# Side-chain swaps in a minibinder for a LysM protein

The target is a LysM peptidoglycan-binding domain-containing protein from Bacillota.

Target sequence: MYTVKRGDTLSGIAAKYGTSVATLQKLNGIKNANRIYVGQKIKISGSVAVGSTKYVTVRSGDTVSELAEKYGSTISKIKAWNKLNSRYTIYAGEKLRVK

Starting binder: MEIIDIDGNLKKYLSLIEKLAEEIKEEYNVTELIQAVLRKYGDNSAIKFIFKDKDGNYYLFAIELEDIDIFGEKLYKLTEERMKELIEFARALQ

All structures and binding effects here were predicted from modelled interfaces, not measured.

## 1. N9E

Asn9, in the binder's first helix, had no steady contact with the target. Honestly, the N9E variant looked like a wash in the predictions. Glu9 made no lasting contact either, so its charge was probably too remote to matter. The starting design stayed the current lead.

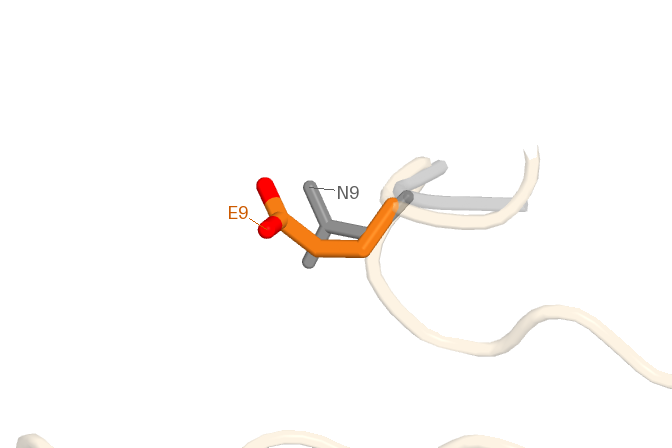
N9E with no target residue near enough to draw; close-ups show old side chains in gray, new ones in orange and target residues in blue. Only one of the repeated predictions is pictured each time, with dashes for its possible hydrogen bonds; only those that persist from model to model count as bonds in the text.

## 2. E73Q

Glu73, on the binder's fifth strand, grazed target Arg87. With E73Q applied, predicted binding persisted about unchanged, and the swap was not kept. Gln73 brushed the same arginine, suggesting that the negative charge had contributed little in this design.

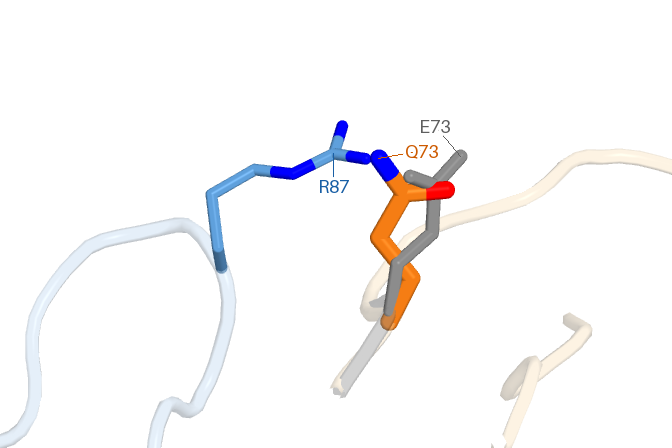
E73Q beside target Arg87.

## 3. E64L+E73D

Glu64, on the binder's fourth strand, lay against target Thr63 and hydrogen-bonded to Ser65 and the backbone of Val64 and Ser65. Glu73 skimmed target Arg87. Together, the swaps were predicted to be highly detrimental, and no reliable complex emerged. Leucine cannot replace a carboxylate that accepts hydrogen bonds, making E64L the likelier cause, though it was not tested alone.

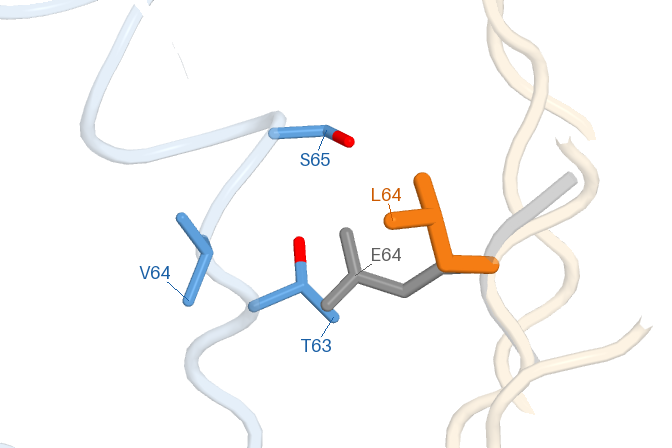
E64L laid onto the earlier pose, with target Thr63, Val64 and Ser65.

## 4. L78T

Leu78, in a binder loop, lightly touched target Ser60. The L78T change seemed to do next to nothing for predicted affinity and was set aside. Thr78 hydrogen-bonded to that serine, and binder Leu60 now rested against it too. An exposed hydrogen bond may simply replace one made with water.

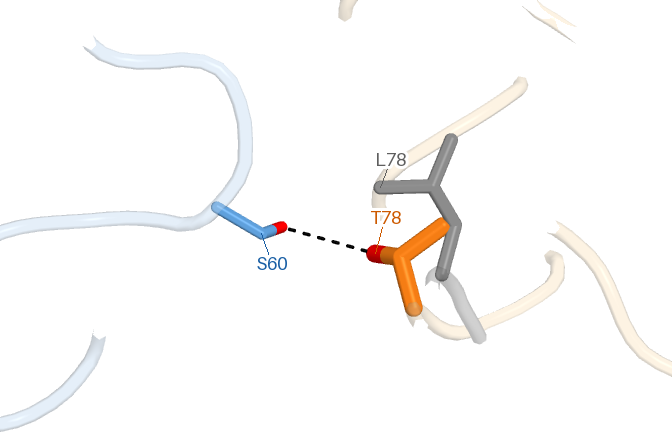
L78T beside target Ser60.

## 5. R82Y

Arg82, in the binder's second helix, leaned on target Arg59 despite their like charges and hydrogen-bonded to the backbone of Ser60. The predicted outcome for R82Y was a large loss of affinity. Yet Tyr82 kept the hydrogen bond, packed against both target residues and removed the repulsion. These contacts did not explain the loss.

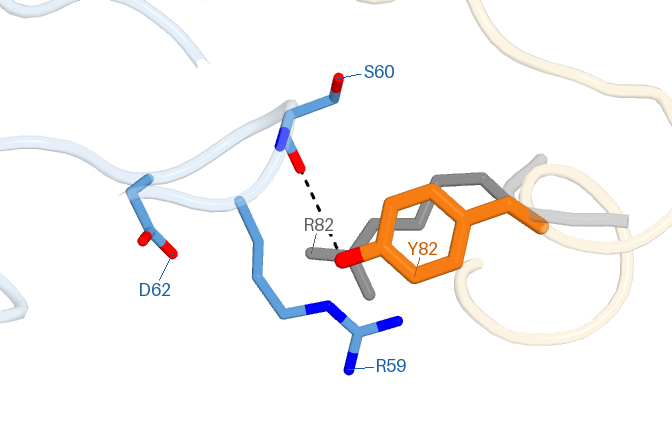
R82Y with target Arg59, Ser60 and Asp62.

## 6. Y41S+R82L

Tyr41, on the binder's second strand, covered target Ser65, Glu66 and Glu69, while binder Arg82 met target Arg59 and Ser60. When introduced together, these swaps severely impaired predicted binding, leaving the placement uncertain. Serine lacks the ring that covered the target helix, and leucine has no side-chain hydrogen-bond donor. Either could have been responsible.

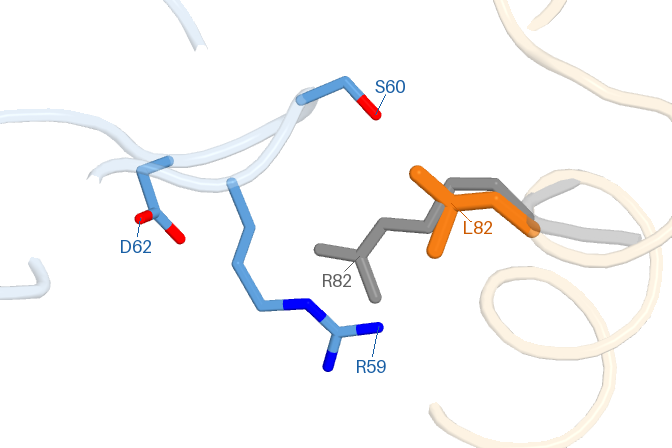
R82L overlaid on the earlier pose, near target Arg59, Ser60 and Asp62.

## 7. F71W

Phe71, on the binder's fifth strand, nestled against target Ile75 and Tyr88. The F71W variant looked like a long step backward in the predictions, with no trustworthy binding arrangement. This hydrophobic patch suits an aromatic ring, but the larger indole may have been hard to fit without disturbing its neighbours.

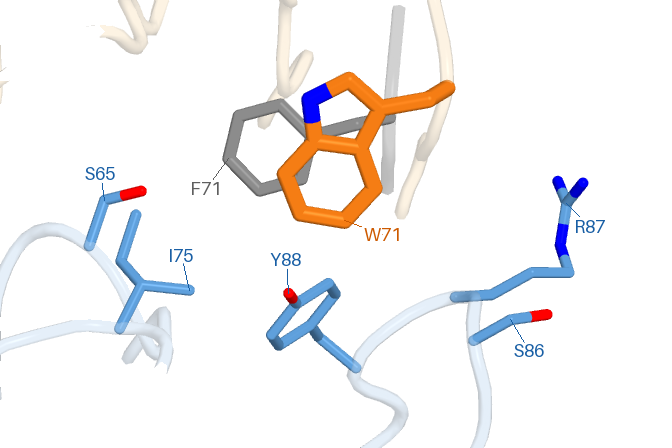
F71W among target Ser65, Ile75, Ser86, Arg87 and Tyr88.

## 8. E64N+L78Y

Binder Glu64 hydrogen-bonded to target Val64 and Ser65, and binder Leu78 just reached target Ser60. With both swaps applied, binding was expected to weaken sharply, and the complex could not be modelled with confidence. Val64 and Ser65 begin a target helix, where free backbone NH groups welcome a negative charge. Shorter, neutral asparagine probably served them poorly, although the bulky Tyr78 may also have interfered.

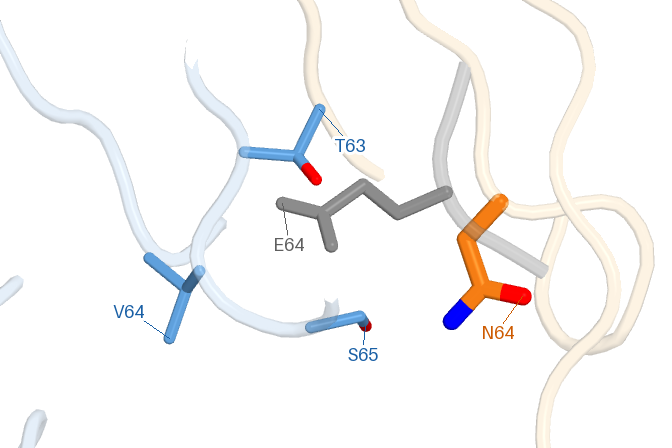
E64N placed on the earlier pose, with target Thr63, Val64 and Ser65.

## 9. L60F+Y76F

Leu60, on the binder's fourth strand, sat against target Gly61. Tyr76, on the fifth, lay over target Ser60, Gly61 and Ala92 and hydrogen-bonded to the backbone of Asp62. The pair was predicted to be very damaging, and no dependable pose was found. Phe60 may have crowded the target loop, and Phe76 lacked the bonding hydroxyl, but their effects could not be separated.

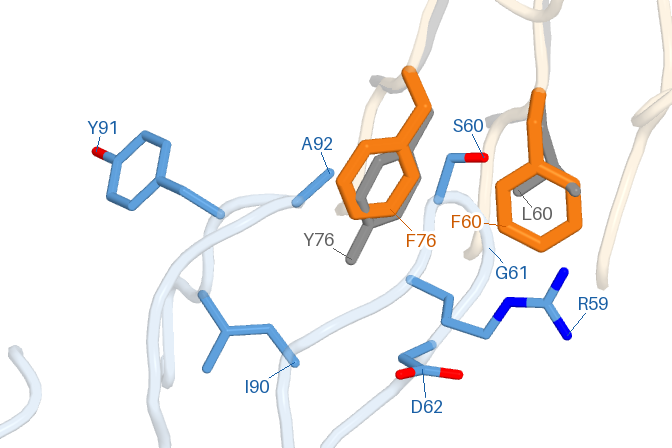
L60F+Y76F laid onto the earlier pose, with target Arg59 through Asp62 and Ile90 through Ala92.

## 10. F71I+R82T

Binder Phe71 packed against target Ile75 and Tyr88, and binder Arg82 reached target Arg59 and Ser60. This change seemed to hurt predicted binding badly, leaving the interface unresolved. Both replacements are smaller and branch near the backbone, so either might have fallen short of its partners.

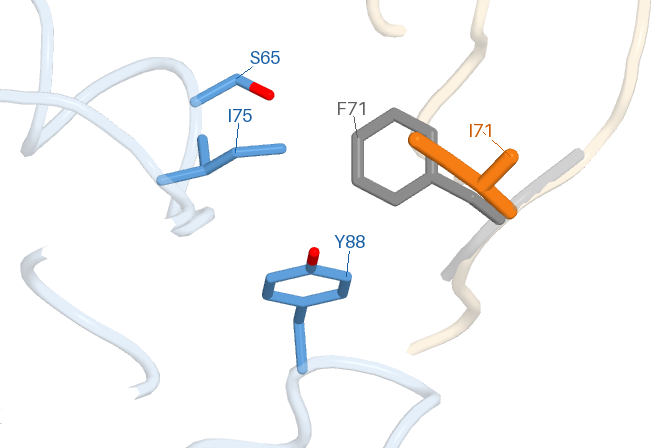
F71I overlaid on the earlier pose, beside target Ser65, Ile75 and Tyr88.

## 11. I70Q

Ile70, on the binder's fifth strand, made only glancing contact with target Arg87. For I70Q, the prediction was a steep loss of affinity, with no convincing pose. So faint a contact did not account for that. Isoleucine favors strands and may have helped hold its neighbour Phe71 in position.

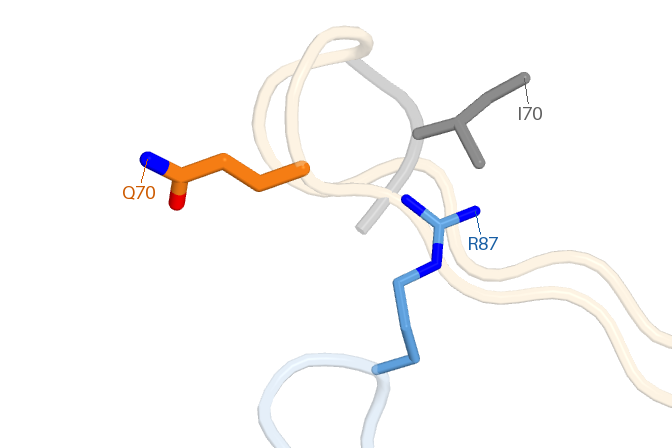
I70Q placed on the earlier pose, near target Arg87.

## 12. L78F+E85K

Binder Leu78 brushed target Ser60, and Glu85, in the binder's second helix, formed a salt bridge with target Arg59. Once introduced, the swaps greatly impaired modelled binding, and the binder had no well-defined placement. Lys85 would add another positive charge beside target Arg59 and binder Arg82. That was a plausible cause, though Phe78 could not be ruled out.

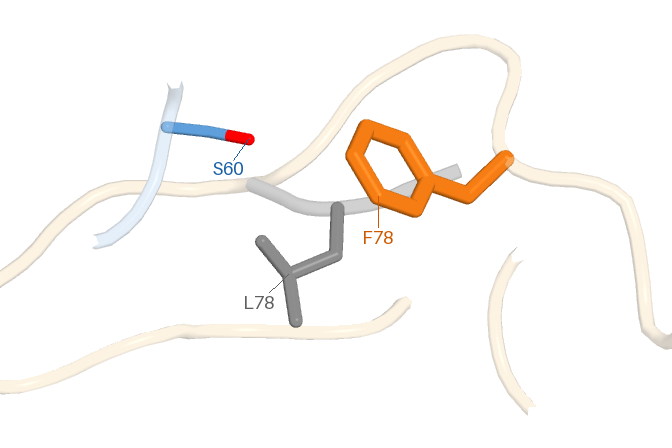
L78F laid onto the earlier pose, beside target Ser60.

## 13. G72P

Gly72, on the binder's fifth strand, sat at the fringe of target Arg87. Honestly, the G72P variant looked like a major setback in the modelling, and its pose was unreliable. Proline restricts the backbone and removes its NH, so it may have distorted the stretch carrying binder Phe71 and Glu73.

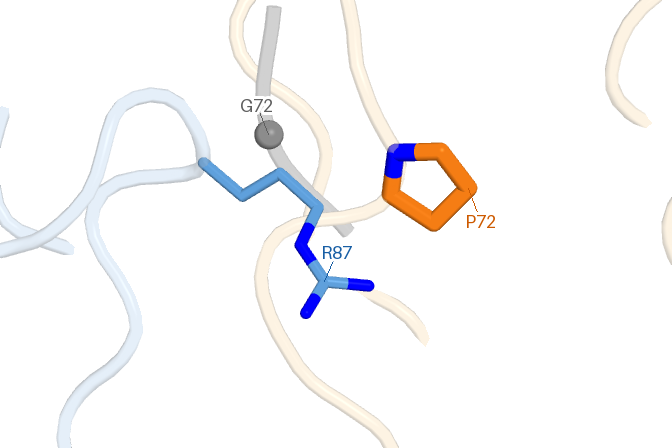
G72P beside target Arg87.

## 14. N44D

Asn44, on the binder's third strand, lightly touched target Ser65 and Ile75. With N44D applied, predicted binding weakened greatly, and no credible complex formed. The swap hardly alters size, which pointed to the new charge or the lost amide donor. A carboxylate may be unwelcome near a hydrophobic side chain and an acidic target helix.

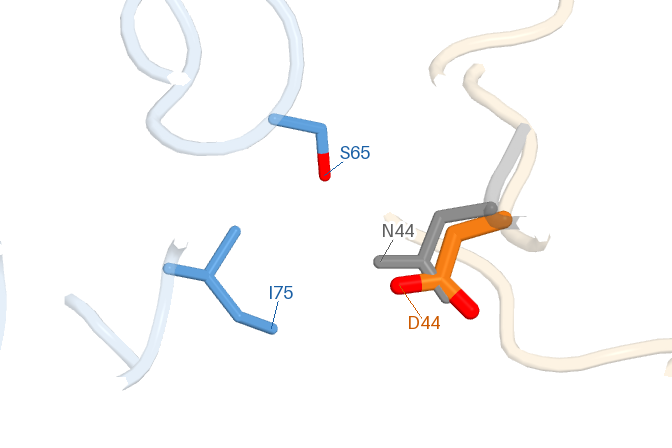
N44D overlaid on the earlier pose, with target Ser65 and Ile75.

## 15. K48N+E85Q

Lys48, on the binder's third strand, formed a salt bridge with target Glu66 and hydrogen-bonded to the backbone of Gly61. Binder Glu85 paired with target Arg59. Applied to this binder, K48N+E85Q was predicted to be strongly detrimental, with no secure pose. Neutralizing both salt bridges probably cost too much, though neither swap was tested separately.

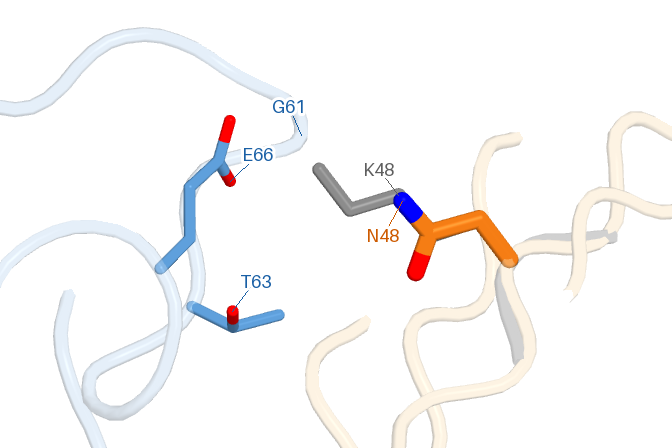
K48N placed on the earlier pose, with target Gly61, Thr63 and Glu66.

## 16. A46V

Ala46, on the binder's third strand, made no persistent target contact. The A46V change seemed to help predicted binding, and this variant became the current lead. Val46 lightly touched target Thr63 and Ser65. Its extra methyl groups may have filled a small gap, and valine's preference for strands may have steadied the sheet.

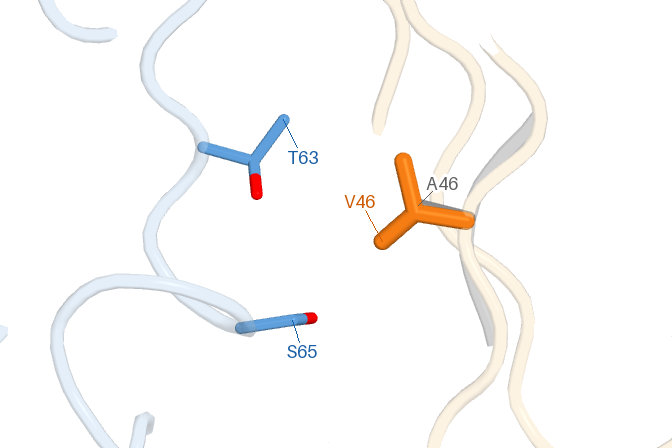
A46V beside target Thr63 and Ser65.

## 17. Y41F+F71W

In the current lead, binder Tyr41 covered target Ser65, Glu66 and Glu69, and binder Phe71 met target Ile75 and Tyr88. The predicted outcome was a loss of affinity, so the pair was dropped. Phe41 kept the same partners and Trp71 added target Val64, but binder Glu64 lost its hydrogen bond to that valine's backbone. The indole may have nudged the glutamate aside, consistent with its earlier poor showing, though Y41F could have contributed.

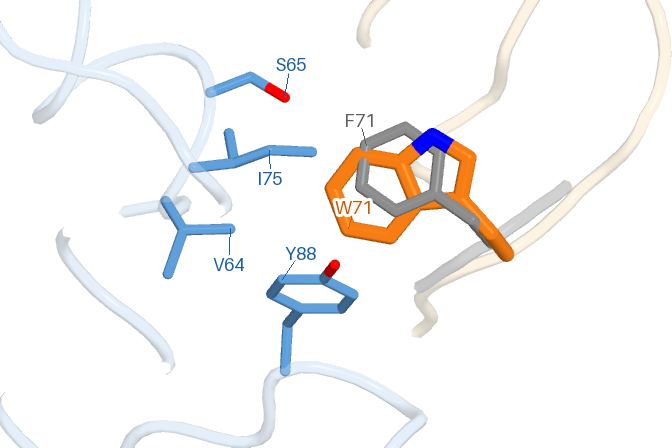
F71W with target Val64, Ser65, Ile75 and Tyr88.

## 18. Y76D

Binder Tyr76 spanned target Ser60, Gly61 and Ala92 and hydrogen-bonded to the backbone of Asp62. When introduced, Y76D had essentially no effect on predicted binding and was not kept. Asp76 retained the Ser60 contact and bonded to the backbone of target Gly61, while binder Lys74 picked up the backbone of target Asp62. These new bonds may have offset the missing ring.

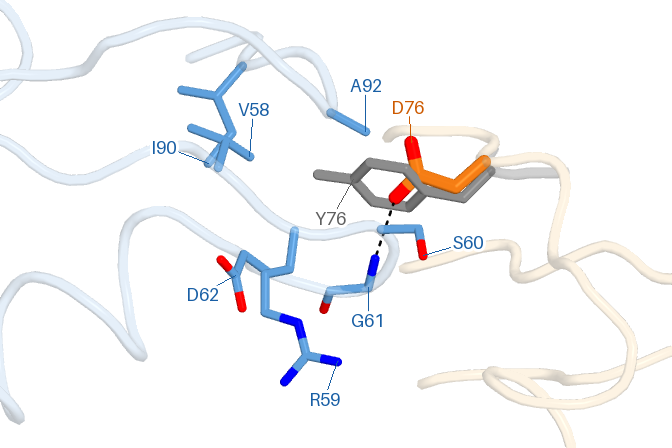
Y76D with target Val58 through Asp62, Ile90 and Ala92.

## 19. K74N+F89E

In the current lead, Lys74 on the binder's fifth strand only skimmed target Ile90 and Tyr91. Phe89, in the binder's second helix, had no steady target contact. The K74N+F89E variant looked like an improvement in the predictions and took over as the current lead.

Asn74 hydrogen-bonded to the backbone of target Ile90. Binder Glu73 gained backbone hydrogen bonds with target Arg87 and Thr89, and binder Tyr76 settled against target Tyr91, while binder Arg82 stopped packing against target Arg59. Glu89 remained out of contact. The shorter asparagine may have let the strand draw closer, but an indirect effect of F89E could not be excluded.

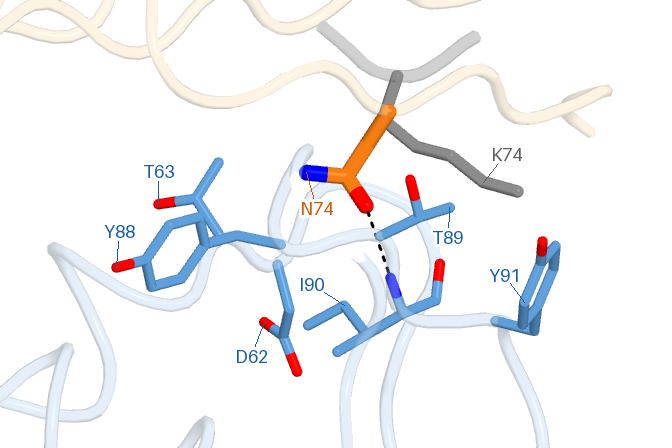
K74N with target Asp62, Thr63, Tyr88, Thr89, Ile90 and Tyr91.

## What this target wants from a binder

The best design carried A46V+K74N+F89E. It was predicted to bind far better than the starting design, with a confidently modelled interface.

Final binder: MEIIDIDGNLKKYLSLIEKLAEEIKEEYNVTELIQAVLRKYGDNSVIKFIFKDKDGNYYLFAIELEDIDIFGENLYKLTEERMKELIEEARALQ

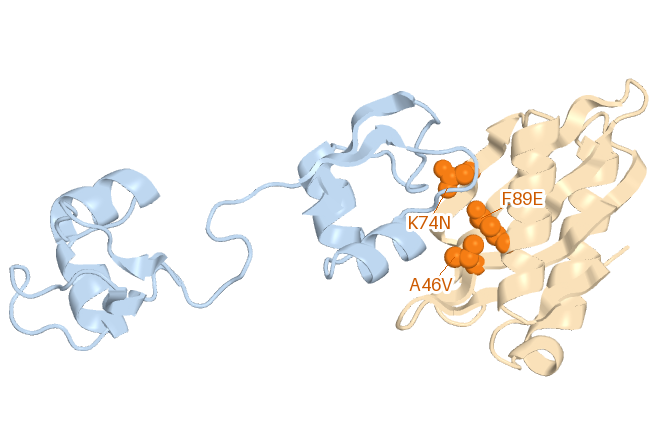
The final complex, with the target pale blue, the binder pale orange and side chains changed from the start as orange spheres.

The predictions favor a binder that satisfies the target's exposed backbone. Binder Glu64 met the start of the target helix at Val64 and Ser65, while binder Ile70, Glu73 and Asn74 hydrogen-bonded along the target loop from Arg87 to Ile90. Around these bonds, they favor modest hydrophobic side chains on the binder: valine at 46, leucine at 60 and phenylalanine at 71, the last against target Ile75 and Tyr88. A ring at 41 covered the target helix.

The favored designs also kept complementary charges, with binder Lys48 facing target Glu66 and binder Glu85 facing target Arg59. Support for these, and for binder positions 41, 60 and 64, came from contacts and paired swaps, so their individual weight remains uncertain. Binder Arg82 appears worth keeping despite its like-charged neighbour.

The predictions argue against tryptophan at binder position 71, tyrosine at 82, glutamine at 70, proline at 72 and aspartate at 44, even though the last three sites scarcely touched the target at first. They tolerated glutamate at 9, glutamine at 73, aspartate at 76 and threonine at 78 in the designs tested, although Glu73 formed a salt bridge with target Arg87 in the final model.